Engineer: The target is a DUF6894 domain-containing protein from Aureimonas sp. Leaf454: MRYFFHVRQHSALLKDDDGIELDGIDIVLQEATAGARDIMAERLKQGCPLDVNTTFEVHDEAGSVVLSLSFASVLLMSIKPIEPQIHAPQGRGKAATASSRRP

The starting binder is an antibody Fv: VH: QVQLVQSGAEVKKPGASVKVSCETSGYSSPGPYVSWVRQAPGHGLEWMGWINMDSDTTNYAQKLQGRVTMTTDTSTSTAYMELRSLRSDDTAVYYCARGLGDDLGLQYWGQGTLVTVSS VL: DIQMTQSPSSVSASVGDRVTITCRASQGVYGYLAWFQHKPGKAPKLLIYAADRLESGVPSRFSGSGSGTDFTLTISSLQPEDFATYYCQQTIINRFTFGQGTRLEIK

Backbone model:
Amino acid sequence: MRYFFHVRQHSALLKDDDGIELDGIDIVLQEATAGARDIMAERLKQGCPLDVNTTFEVHDEAGSVVLSLSFASVLLMSIKPIEPQIHAPQGRGKAATASSRRP
Amino acid sequence: QVQLVQSGAEVKKPGASVKVSCETSGYSSPGPYVSWVRQAPGHGLEWMGWINMDSDTTNYAQKLQGRVTMTTDTSTSTAYMELRSLRSDDTAVYYCARGLGDDLGLQYWGQGTLVTVSS
Amino acid sequence: DIQMTQSPSSVSASVGDRVTITCRASQGVYGYLAWFQHKPGKAPKLLIYAADRLESGVPSRFSGSGSGTDFTLTISSLQPEDFATYYCQQTIINRFTFGQGTRLEIK
């Protein structure tokens, strides 16, 4: 099936006019995740802020939304929480998954 | 803080329609998605769909396709859910909910709107 | 649609007990899994998002784990206010389904 990986930024939609043939929703999610990572990695290389409010709004050929993947979610799942006693900026602490958000 | 305030309870007859409103207020802006979730008596939570308030893009549960319409009025930060051709099994508490994105959970919930469908 | 199956359907427990509730997705949802607490007459309350992230203001006795298809919610030391119905929801693949619920009752 052909899927269209549109990029949503607030009310603006950057359309994917070509789409890509993919074999199921698992592959669609994998490709959207990889694309979001690639975009954010390039932004980091350029010293640009990450726009975590950007979303992949993936549509099928009928124009129906099949998933909506936020860049915030991709980043969140790639980052471990910063431990309360940070001495280095890397955030390398491995806490349990309980909340470690600082006020 | 973000607050979602829904319209009041409604009593309807089978075959009628109901339109529930959900107004967002507060100091911070949540993500653009407003989800609608209902719970019939003795049943669990049922996702009905969402609308993106920035784009009016909608996404409906399959079982409700053709009977539900979600709309927005961005000038008042209000989302609407209309359910048509009501049946007695549509009796439920209807909630609106919002989060940072629709993929990161529903952080803010309205107080619920009881819709009773009875003859 | 992705089916979300919770286990058990109900559990009786005492204050101070450790309680574990499971949620299984019919296909991979990768970690896009939320847990909600629902009490009669109140709106549902988000406890956990992204499988293991504790929502602000939620007590630390709640924790989530899992990835792929199998997820758990754990309450380490049950309190009187924790008697409620708990729901999981997958939050990534259209159409975002809830589990059928797990009712946690006082023993």
């Amino acid at each position: 099936m052909r899927y269209f990986f549109h990029v949503r930024q607030h009310s603006a939609l950057l359309k994917d006019d070509d789409g890509i043939e993919l074999d199921g929703i698992d592959i669609v999610l994998q490709e959207a995740t990889a694309g979001a990572r690639d975009i954010m990695a390039e932004r980091l290389k350029q010293g640009c802020p990450l726009d975590v409010n950007t979303t992949f709004e993936v549509h099928d050929e009928a124009g129906s939304v099949v998933l909506s993947l936020s860049f915030a979610s991709v980043l969140l799942m790639s980052i471990k929480p910063i431990e309360p006693q940070i001495h280095a900026p890397q955030g390398r602490g491995k806490a349990a998954t309980a909340s470690s958000r600082r006020p | 803080q973000v607050q979602l305030v829904q319209s009041g309870a409604e009593v309807k007859k089978p075959g009628a329609s109901v339109k529930v409103s959900c107004e967002t207020s507060g100091y911070s802006s949540p993500g653009p998605y407003v989800s609608w979730v209902r719970q019939a008596p003795g049943h669990g939570l049922e996702w009905m769909g969402w609308i993106n308030m920035d784009s009016d893009t909608t996404n409906y549960a399959q079982k409700l396709q053709g009977r539900v319409t979600m709309t927005t009025d961005t000038s008042t930060s209000t989302a609407y859910m209309e359910l048509r051709s009501l049946r007695s099994d549509d009796t439920a508490v209807y909630y609106c909910a919002r989060g940072l994105g629709d993929d990161l959970g529903l952080q803010y919930w309205g107080q619920g709107t009881l819709v009773t469908v009875s003859s | 649609d992705i089916q979300m199956t919770q286990s058990p359907s109900s559990v009786s427990a005492s204050v101070g007990d450790r309680v574990t509730i499971t949620c299984r997705a019919s296909q991979g949802v990768y970690g896009y899994l939320a847990w909600f607490q629902h009490k009669p007459g109140k709106a549902p309350k988000l406890l956990i998002y992204a499988a293991d992230r504790l929502e602000s203001g939620v007590p630390s006795r709640f924790s989530g784990s899992g990835s792929g298809t199998d997820f758990t919610l754990t309450i380490s030391s049950l309190q009187p206010e924790d008697f409620a119905t708990y729901y999981c929801q997958q939050t990534i693949i259209n159409r975002f389904t809830f589990g059928q619920g797990t009712r946690l009752e006082i023993k």

How does it sit?

Analyst: Every structure and binding outcome here is computed rather than measured. Numbering is sequential along each chain. Heavy-chain Asp103 hydrogen-bonds to target Ser70 and Ser73, while heavy-chain Leu104 and light-chain Tyr32 and Arg53 line the helix carrying that second serine. CDR-H2 meets target Arg8 and Val65, and light-chain Tyr30 and Ile92 cover target Leu29.

Engineer: Should heavy-chain Thr57 to Val with Asp103 to Ile be avoided?

Analyst: Yes, predicted binding drops. Valine gives up the hydrogen bond to target Arg8. Isoleucine rests against target Leu69 and Ser73 but cannot replace aspartate's bonds to the serines. Either loss could be responsible.

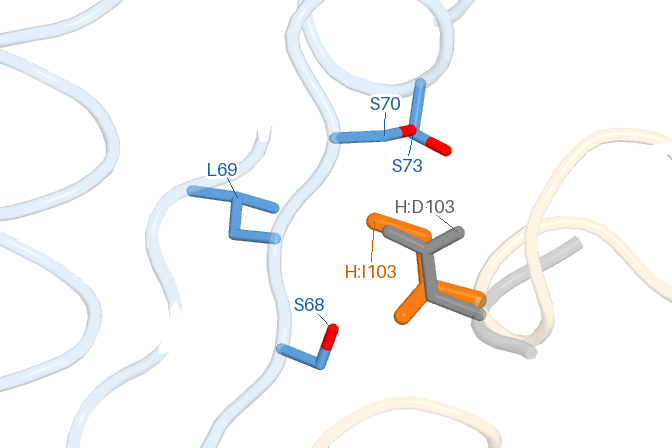
Heavy-chain Asp103 to Ile, with the old side chain gray, the new one orange, and target residues, including Ser70 and Ser73, blue. The close-ups each come from a single predicted structure, whose polar contacts are dashed; the text goes by what most predictions agree on, which may be fewer bonds.

Engineer: Are light-chain Asp52 to Asn and Glu55 to Gln expected to increase affinity?

Analyst: No; a large decrease is expected, and the binder cannot be placed reliably. Neither acidic residue touches the target consistently beforehand, so contacts don't explain this.

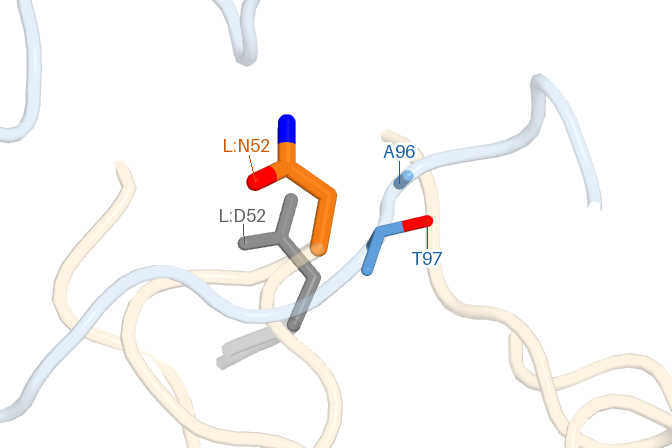
Light-chain Asp52 to Asn, with target Ala96 and Thr97.

Engineer: Is binding preserved in the light-chain Arg95 to Pro variant?

Analyst: Preserved and improved, by prediction, so this becomes the template on which changes are made. Neither side chain holds a target contact. Proline may reshape CDR-L3: neighbouring light-chain Asn94 releases target Val65 and Val66, while light-chain Ile92 reaches target Leu67. Heavy-chain Asn59 also meets target Val65, and heavy-chain Asp102 bonds to target Ser68.

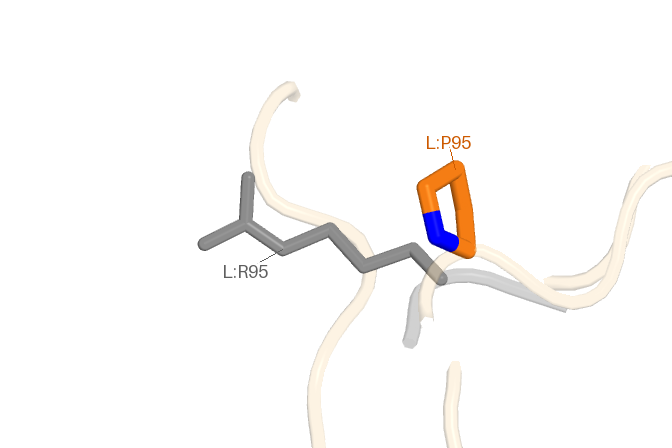
Light-chain Arg95 to Pro, with no target residue near enough to draw.

Engineer: Do heavy-chain Asp102 to Ser and Leu104 to Ser, plus light-chain Tyr32 to Leu, bring a gain in affinity?

Analyst: No, they sharply reduce predicted affinity, leaving no dependable pose. In the template, the aspartate bonds to target Ser68, while the leucine and tyrosine together cover target Leu69, Ser73, Leu76 and Met77. Smaller side chains plausibly leave this largely hydrophobic patch exposed.

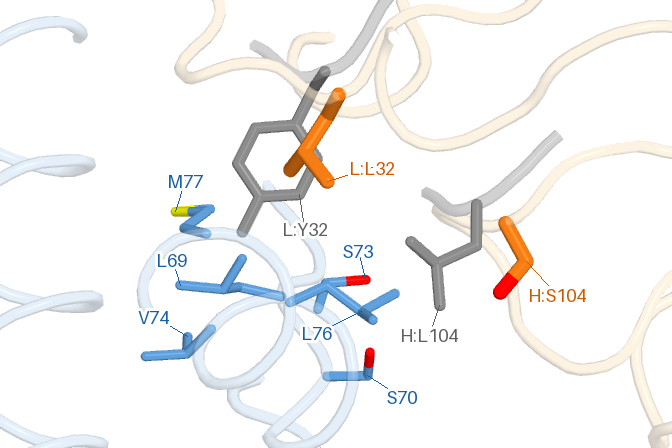
Light-chain Tyr32 to Leu and heavy-chain Leu104 to Ser, with target Leu69, Ser73, Leu76 and Met77.

Engineer: Should light-chain Asn94 to Met be avoided?

Analyst: Yes, modelled binding drops. Unlike the template's asparagine, methionine lies against target Val65 and Val66, with a backbone bond to the latter. But heavy-chain Thr57 and Asp102 lose their bonds to target Arg8 and Ser68, which may outweigh the new contacts.

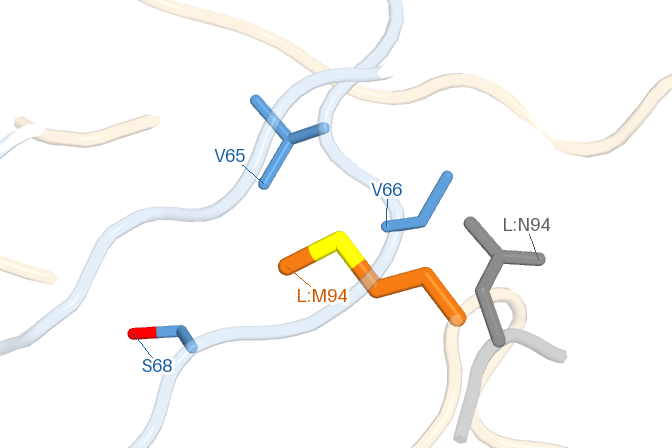
Light-chain Asn94 to Met, with target Val65, Val66 and Ser68.

Engineer: Are heavy-chain Thr57 to Ala and light-chain Tyr32 to Ser expected to raise affinity?

Analyst: No; a steep decrease is expected, and the binder shifts. Alanine loses the bond to target Arg8. Serine keeps a hydroxyl but seems too short to reproduce tyrosine's bond to target Ser73 or its packing against target Leu69 and Met77.

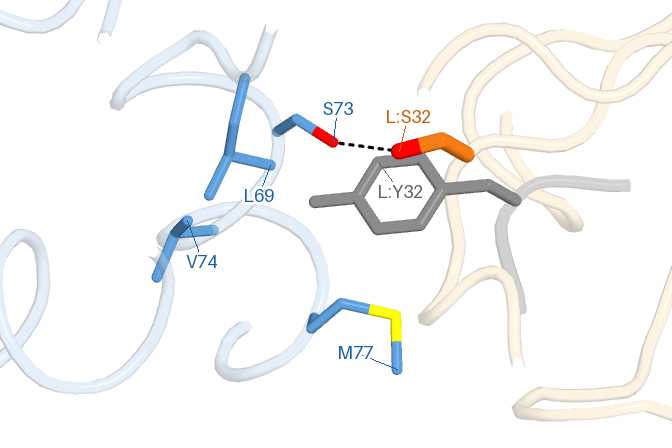
Light-chain Tyr32 to Ser, with target Leu69, Ser73 and Met77.

Engineer: Is binding preserved with heavy-chain Tyr33 to Glu and Asn59 to His, plus light-chain Arg53 to Leu?

Analyst: No, it's predicted to fall. Glutamate loses tyrosine's bond to target Ser68, histidine only grazes target Val65, and leucine cannot donate arginine's hydrogen bonds to the backbone of target Leu76 and Ile79. Their effects can't be separated.

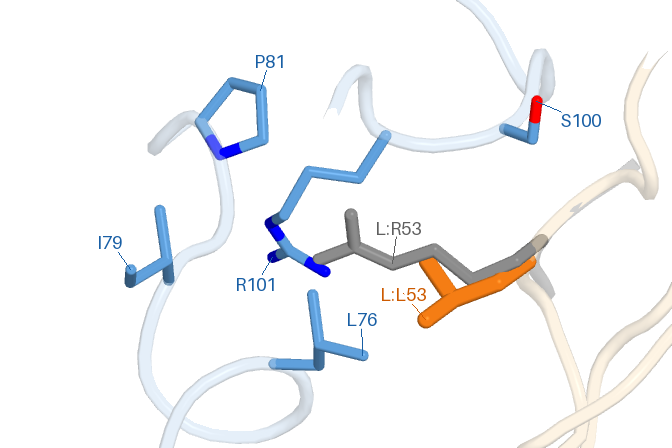
Light-chain Arg53 to Leu, with target Leu76, Ile79 and Pro81.

Engineer: Is heavy-chain Thr57 to Asn with light-chain Arg53 to Tyr a gain-of-affinity pair?

Analyst: No, it reduces computed affinity. Tyrosine keeps arginine's bonds to the target backbone, while asparagine bonds to target Glu57 in place of Arg8. That switch may be the cost, though light-chain Ile92 also leaves target Leu67.

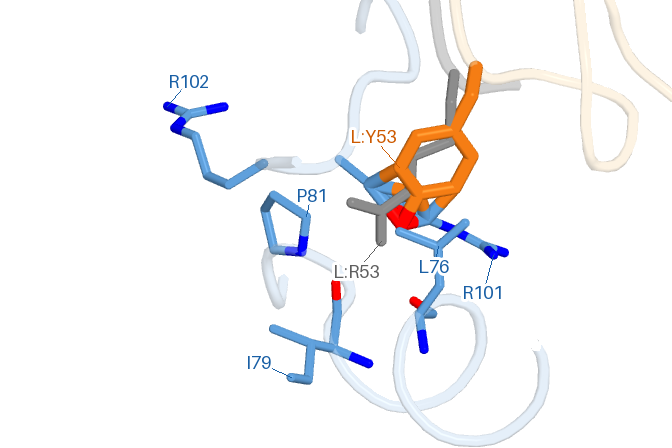
Light-chain Arg53 to Tyr, with target Leu76, Ile79 and Pro81.

Engineer: Should heavy-chain Asp54 to Gln with Thr57 to Phe be avoided?

Analyst: Yes, predicted binding drops greatly. Glutamine loosens aspartate's contact with target His10 and Ser11, and phenylalanine trades the bond to target Arg8 for packing against target His59. The binder moves, perhaps to accommodate the ring.

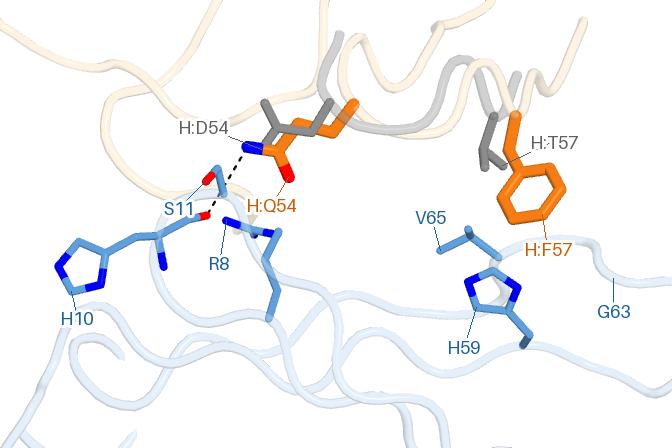
Heavy-chain Thr57 to Phe and Asp54 to Gln near target Arg8, His10 and His59, with the old binder laid onto the new pose.

Engineer: Is heavy-chain Tyr33 to Trp expected to increase affinity?

Analyst: No; a decrease is expected. Tryptophan lacks tyrosine's hydroxyl and merely brushes target Ser68, so the lost hydrogen bond is a likely cause. Light-chain Ile92 again leaves target Leu67.

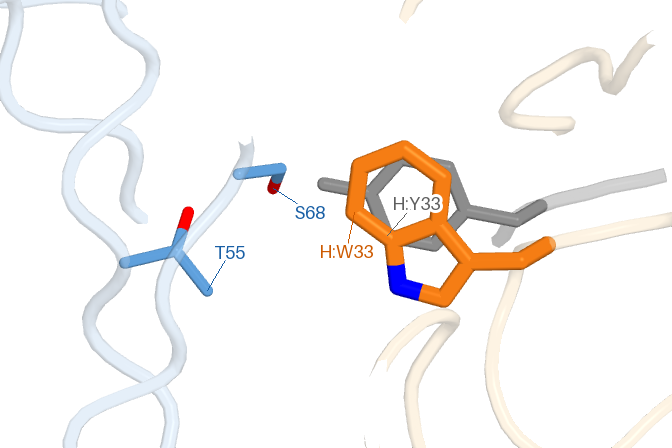
Heavy-chain Tyr33 to Trp, with target Thr55 and Ser68.

Engineer: Is binding preserved with heavy-chain Asp102 to Pro and light-chain Glu55 to Gln?

Analyst: It's predicted to improve, and both join the template. Proline exchanges a bond to target Ser68 for packing against target Thr55 and Ser68, and may stiffen CDR-H3, where heavy-chain Asp103 now nestles against target Ser70. Glutamine, like the glutamate, makes no lasting contact. Its tolerance here suggests that light-chain Asp52 to Asn drove the earlier loss.

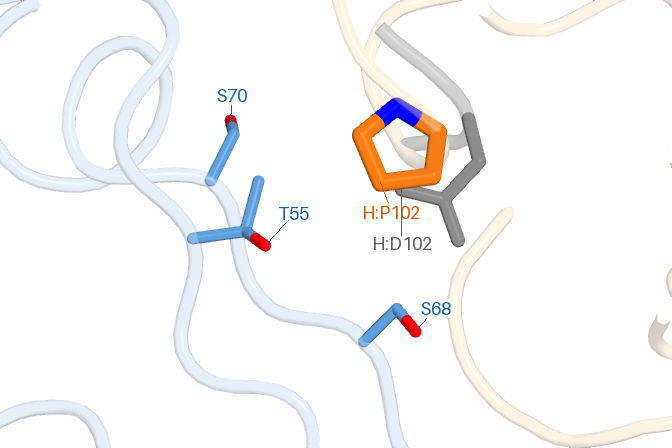
Heavy-chain Asp102 to Pro, with target Thr55, Ser68 and Ser70.

Engineer: Do heavy-chain Gln107 to Asp, light-chain Val29 to Ile and light-chain Asn94 to Ser bring a gain in affinity?

Analyst: No, modelled affinity falls. None of the replaced residues has a stable target contact. Aspartate adds none, isoleucine skims target Leu29, and serine engages target Val66. Meanwhile heavy-chain packing against target Arg8, Thr55 and Ser68 diminishes, possibly a poor exchange.

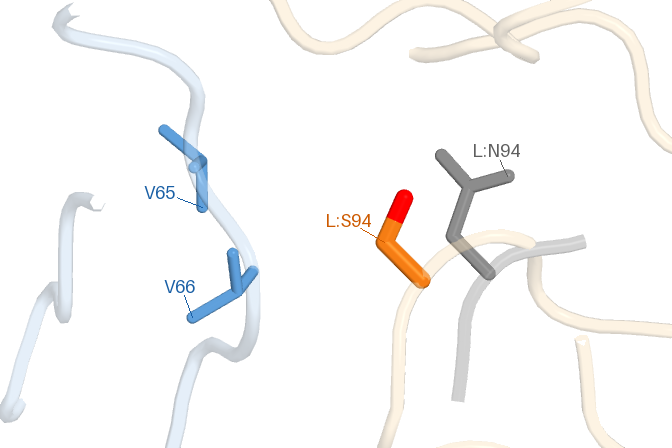
Light-chain Asn94 to Ser, with target Val65 and Val66.

Engineer: Should heavy-chain Leu104 to Thr with light-chain Ile92 to Phe be avoided?

Analyst: Yes, predicted binding drops steeply, and the placement becomes uncertain. The template's leucine covers target Ala72, Ser73 and Leu76; its isoleucine fits against target Leu29 and Leu67. Threonine may be too small and polar, or phenylalanine too bulky.

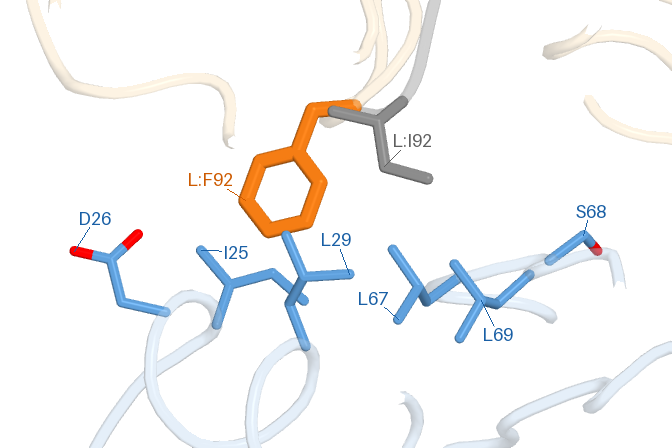
Light-chain Ile92 to Phe near target Leu29 and Leu67, with the variant laid onto the template's pose.

Engineer: Is heavy-chain Asp103 to Thr expected to increase affinity?

Analyst: No; a large decrease is expected. Threonine still bonds to target Ser73 but loses both the side chain and backbone of target Ser70, and heavy-chain Pro102 loses its packing. This lone change suggests that the carboxylate anchors the loop by accepting hydrogen bonds from both serines.

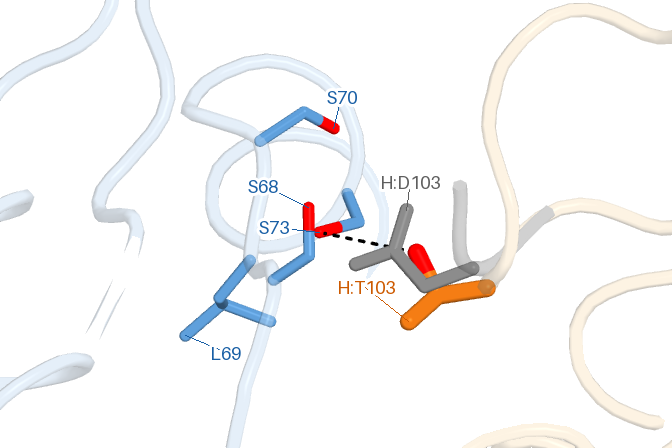
Heavy-chain Asp103 to Thr, with target Ser70 and Ser73.

Engineer: Is binding preserved with heavy-chain Asn59 to Leu, Gly101 to Phe and Leu106 to Met?

Analyst: Preserved and improved in the prediction; all three enter the template. Phenylalanine spreads over target Asn53, Thr55, Ser70 and Ala72, where glycine offers no side chain. Leucine firms up a faint contact with target Val65, and methionine, like its predecessor, stays off the target. The added packing plausibly outweighs the contacts heavy-chain Pro102 loses, though no single change can be credited.

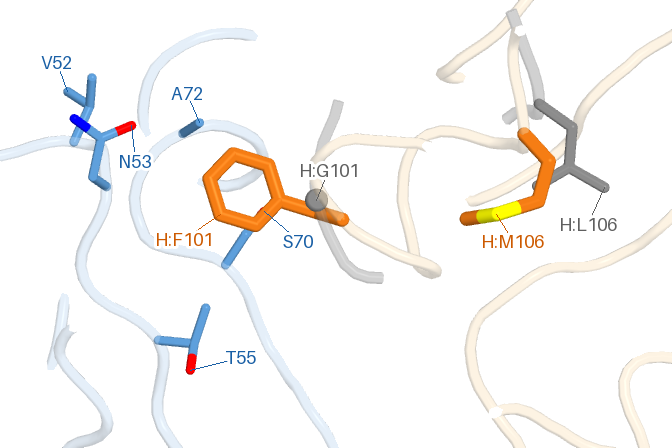
Heavy-chain Gly101 to Phe and Leu106 to Met, with target Asn53, Thr55, Ser70 and Ala72.

Engineer: Do heavy-chain Asp103 to Gln, light-chain Tyr30 to Lys and light-chain Arg53 to Leu bring a gain in affinity?

Analyst: No, computed affinity falls sharply and the binder repositions. Glutamine loses the bonds to target Ser70 and Ser73, reaching the backbone of target Ser68 instead. Lysine retains contact with target Leu29 but approaches target Arg37, which may repel it. Leucine forfeits the backbone bonds to target Leu76 and Ile79.

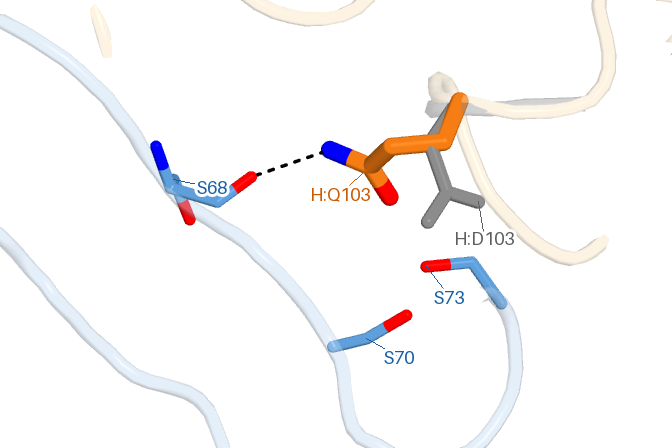
Heavy-chain Asp103 to Gln near target Ser68, Ser70 and Ser73, with the old binder laid onto the new pose.

Engineer: Which design comes out best?

Analyst: The one carrying light-chain Glu55 to Gln and Arg95 to Pro, with heavy-chain Asn59 to Leu, Gly101 to Phe, Asp102 to Pro and Leu106 to Met: VH: QVQLVQSGAEVKKPGASVKVSCETSGYSSPGPYVSWVRQAPGHGLEWMGWINMDSDTTLYAQKLQGRVTMTTDTSTSTAYMELRSLRSDDTAVYYCARGLFPDLGMQYWGQGTLVTVSS VL: DIQMTQSPSSVSASVGDRVTITCRASQGVYGYLAWFQHKPGKAPKLLIYAADRLQSGVPSRFSGSGSGTDFTLTISSLQPEDFATYYCQQTIINPFTFGQGTRLEIK

Its interface is confidently modelled, and its predicted binding is far better than the starting design's.

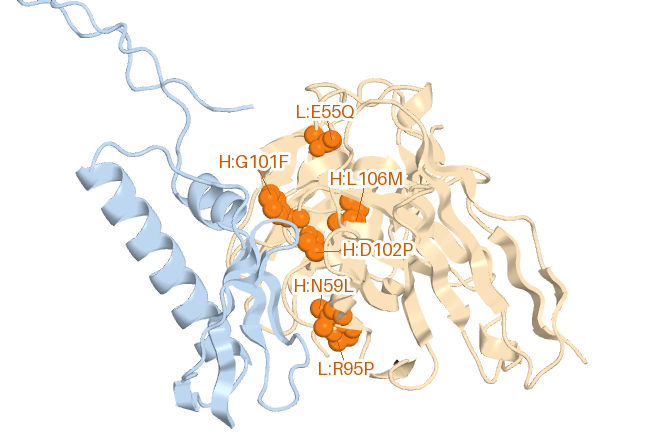
The final complex, with the target pale blue, the binder pale orange and the changed side chains as orange spheres.

Engineer: What does this target want from a binder?

Analyst: The predictions favor polar anchors surrounded by hydrophobic packing. The clearest anchor is heavy-chain Asp103 at target Ser70 and Ser73. They also favor small, hydroxyl-bearing heavy-chain Thr57 at target Arg8, and a long donor, light-chain Arg53, at the backbone of target Leu76 and Ile79, though neither is changed alone.

For packing, they favor aromatic light-chain Tyr32 and aliphatic heavy-chain Leu104 on the target's Ser73 helix, light-chain Tyr30 and Ile92 at target Leu29, heavy-chain Trp50 and Leu59 at target Val65, and the heavy-chain Phe101 ring over target Thr55. Prolines at light-chain 95 and heavy-chain 102 may help through loop shape.

They disfavor replacing the anchors, shrinking the side chains on that helix, swapping heavy-chain Tyr33 for tryptophan, and gaining target Val66 through light-chain 94 at the expense of heavy-chain contacts.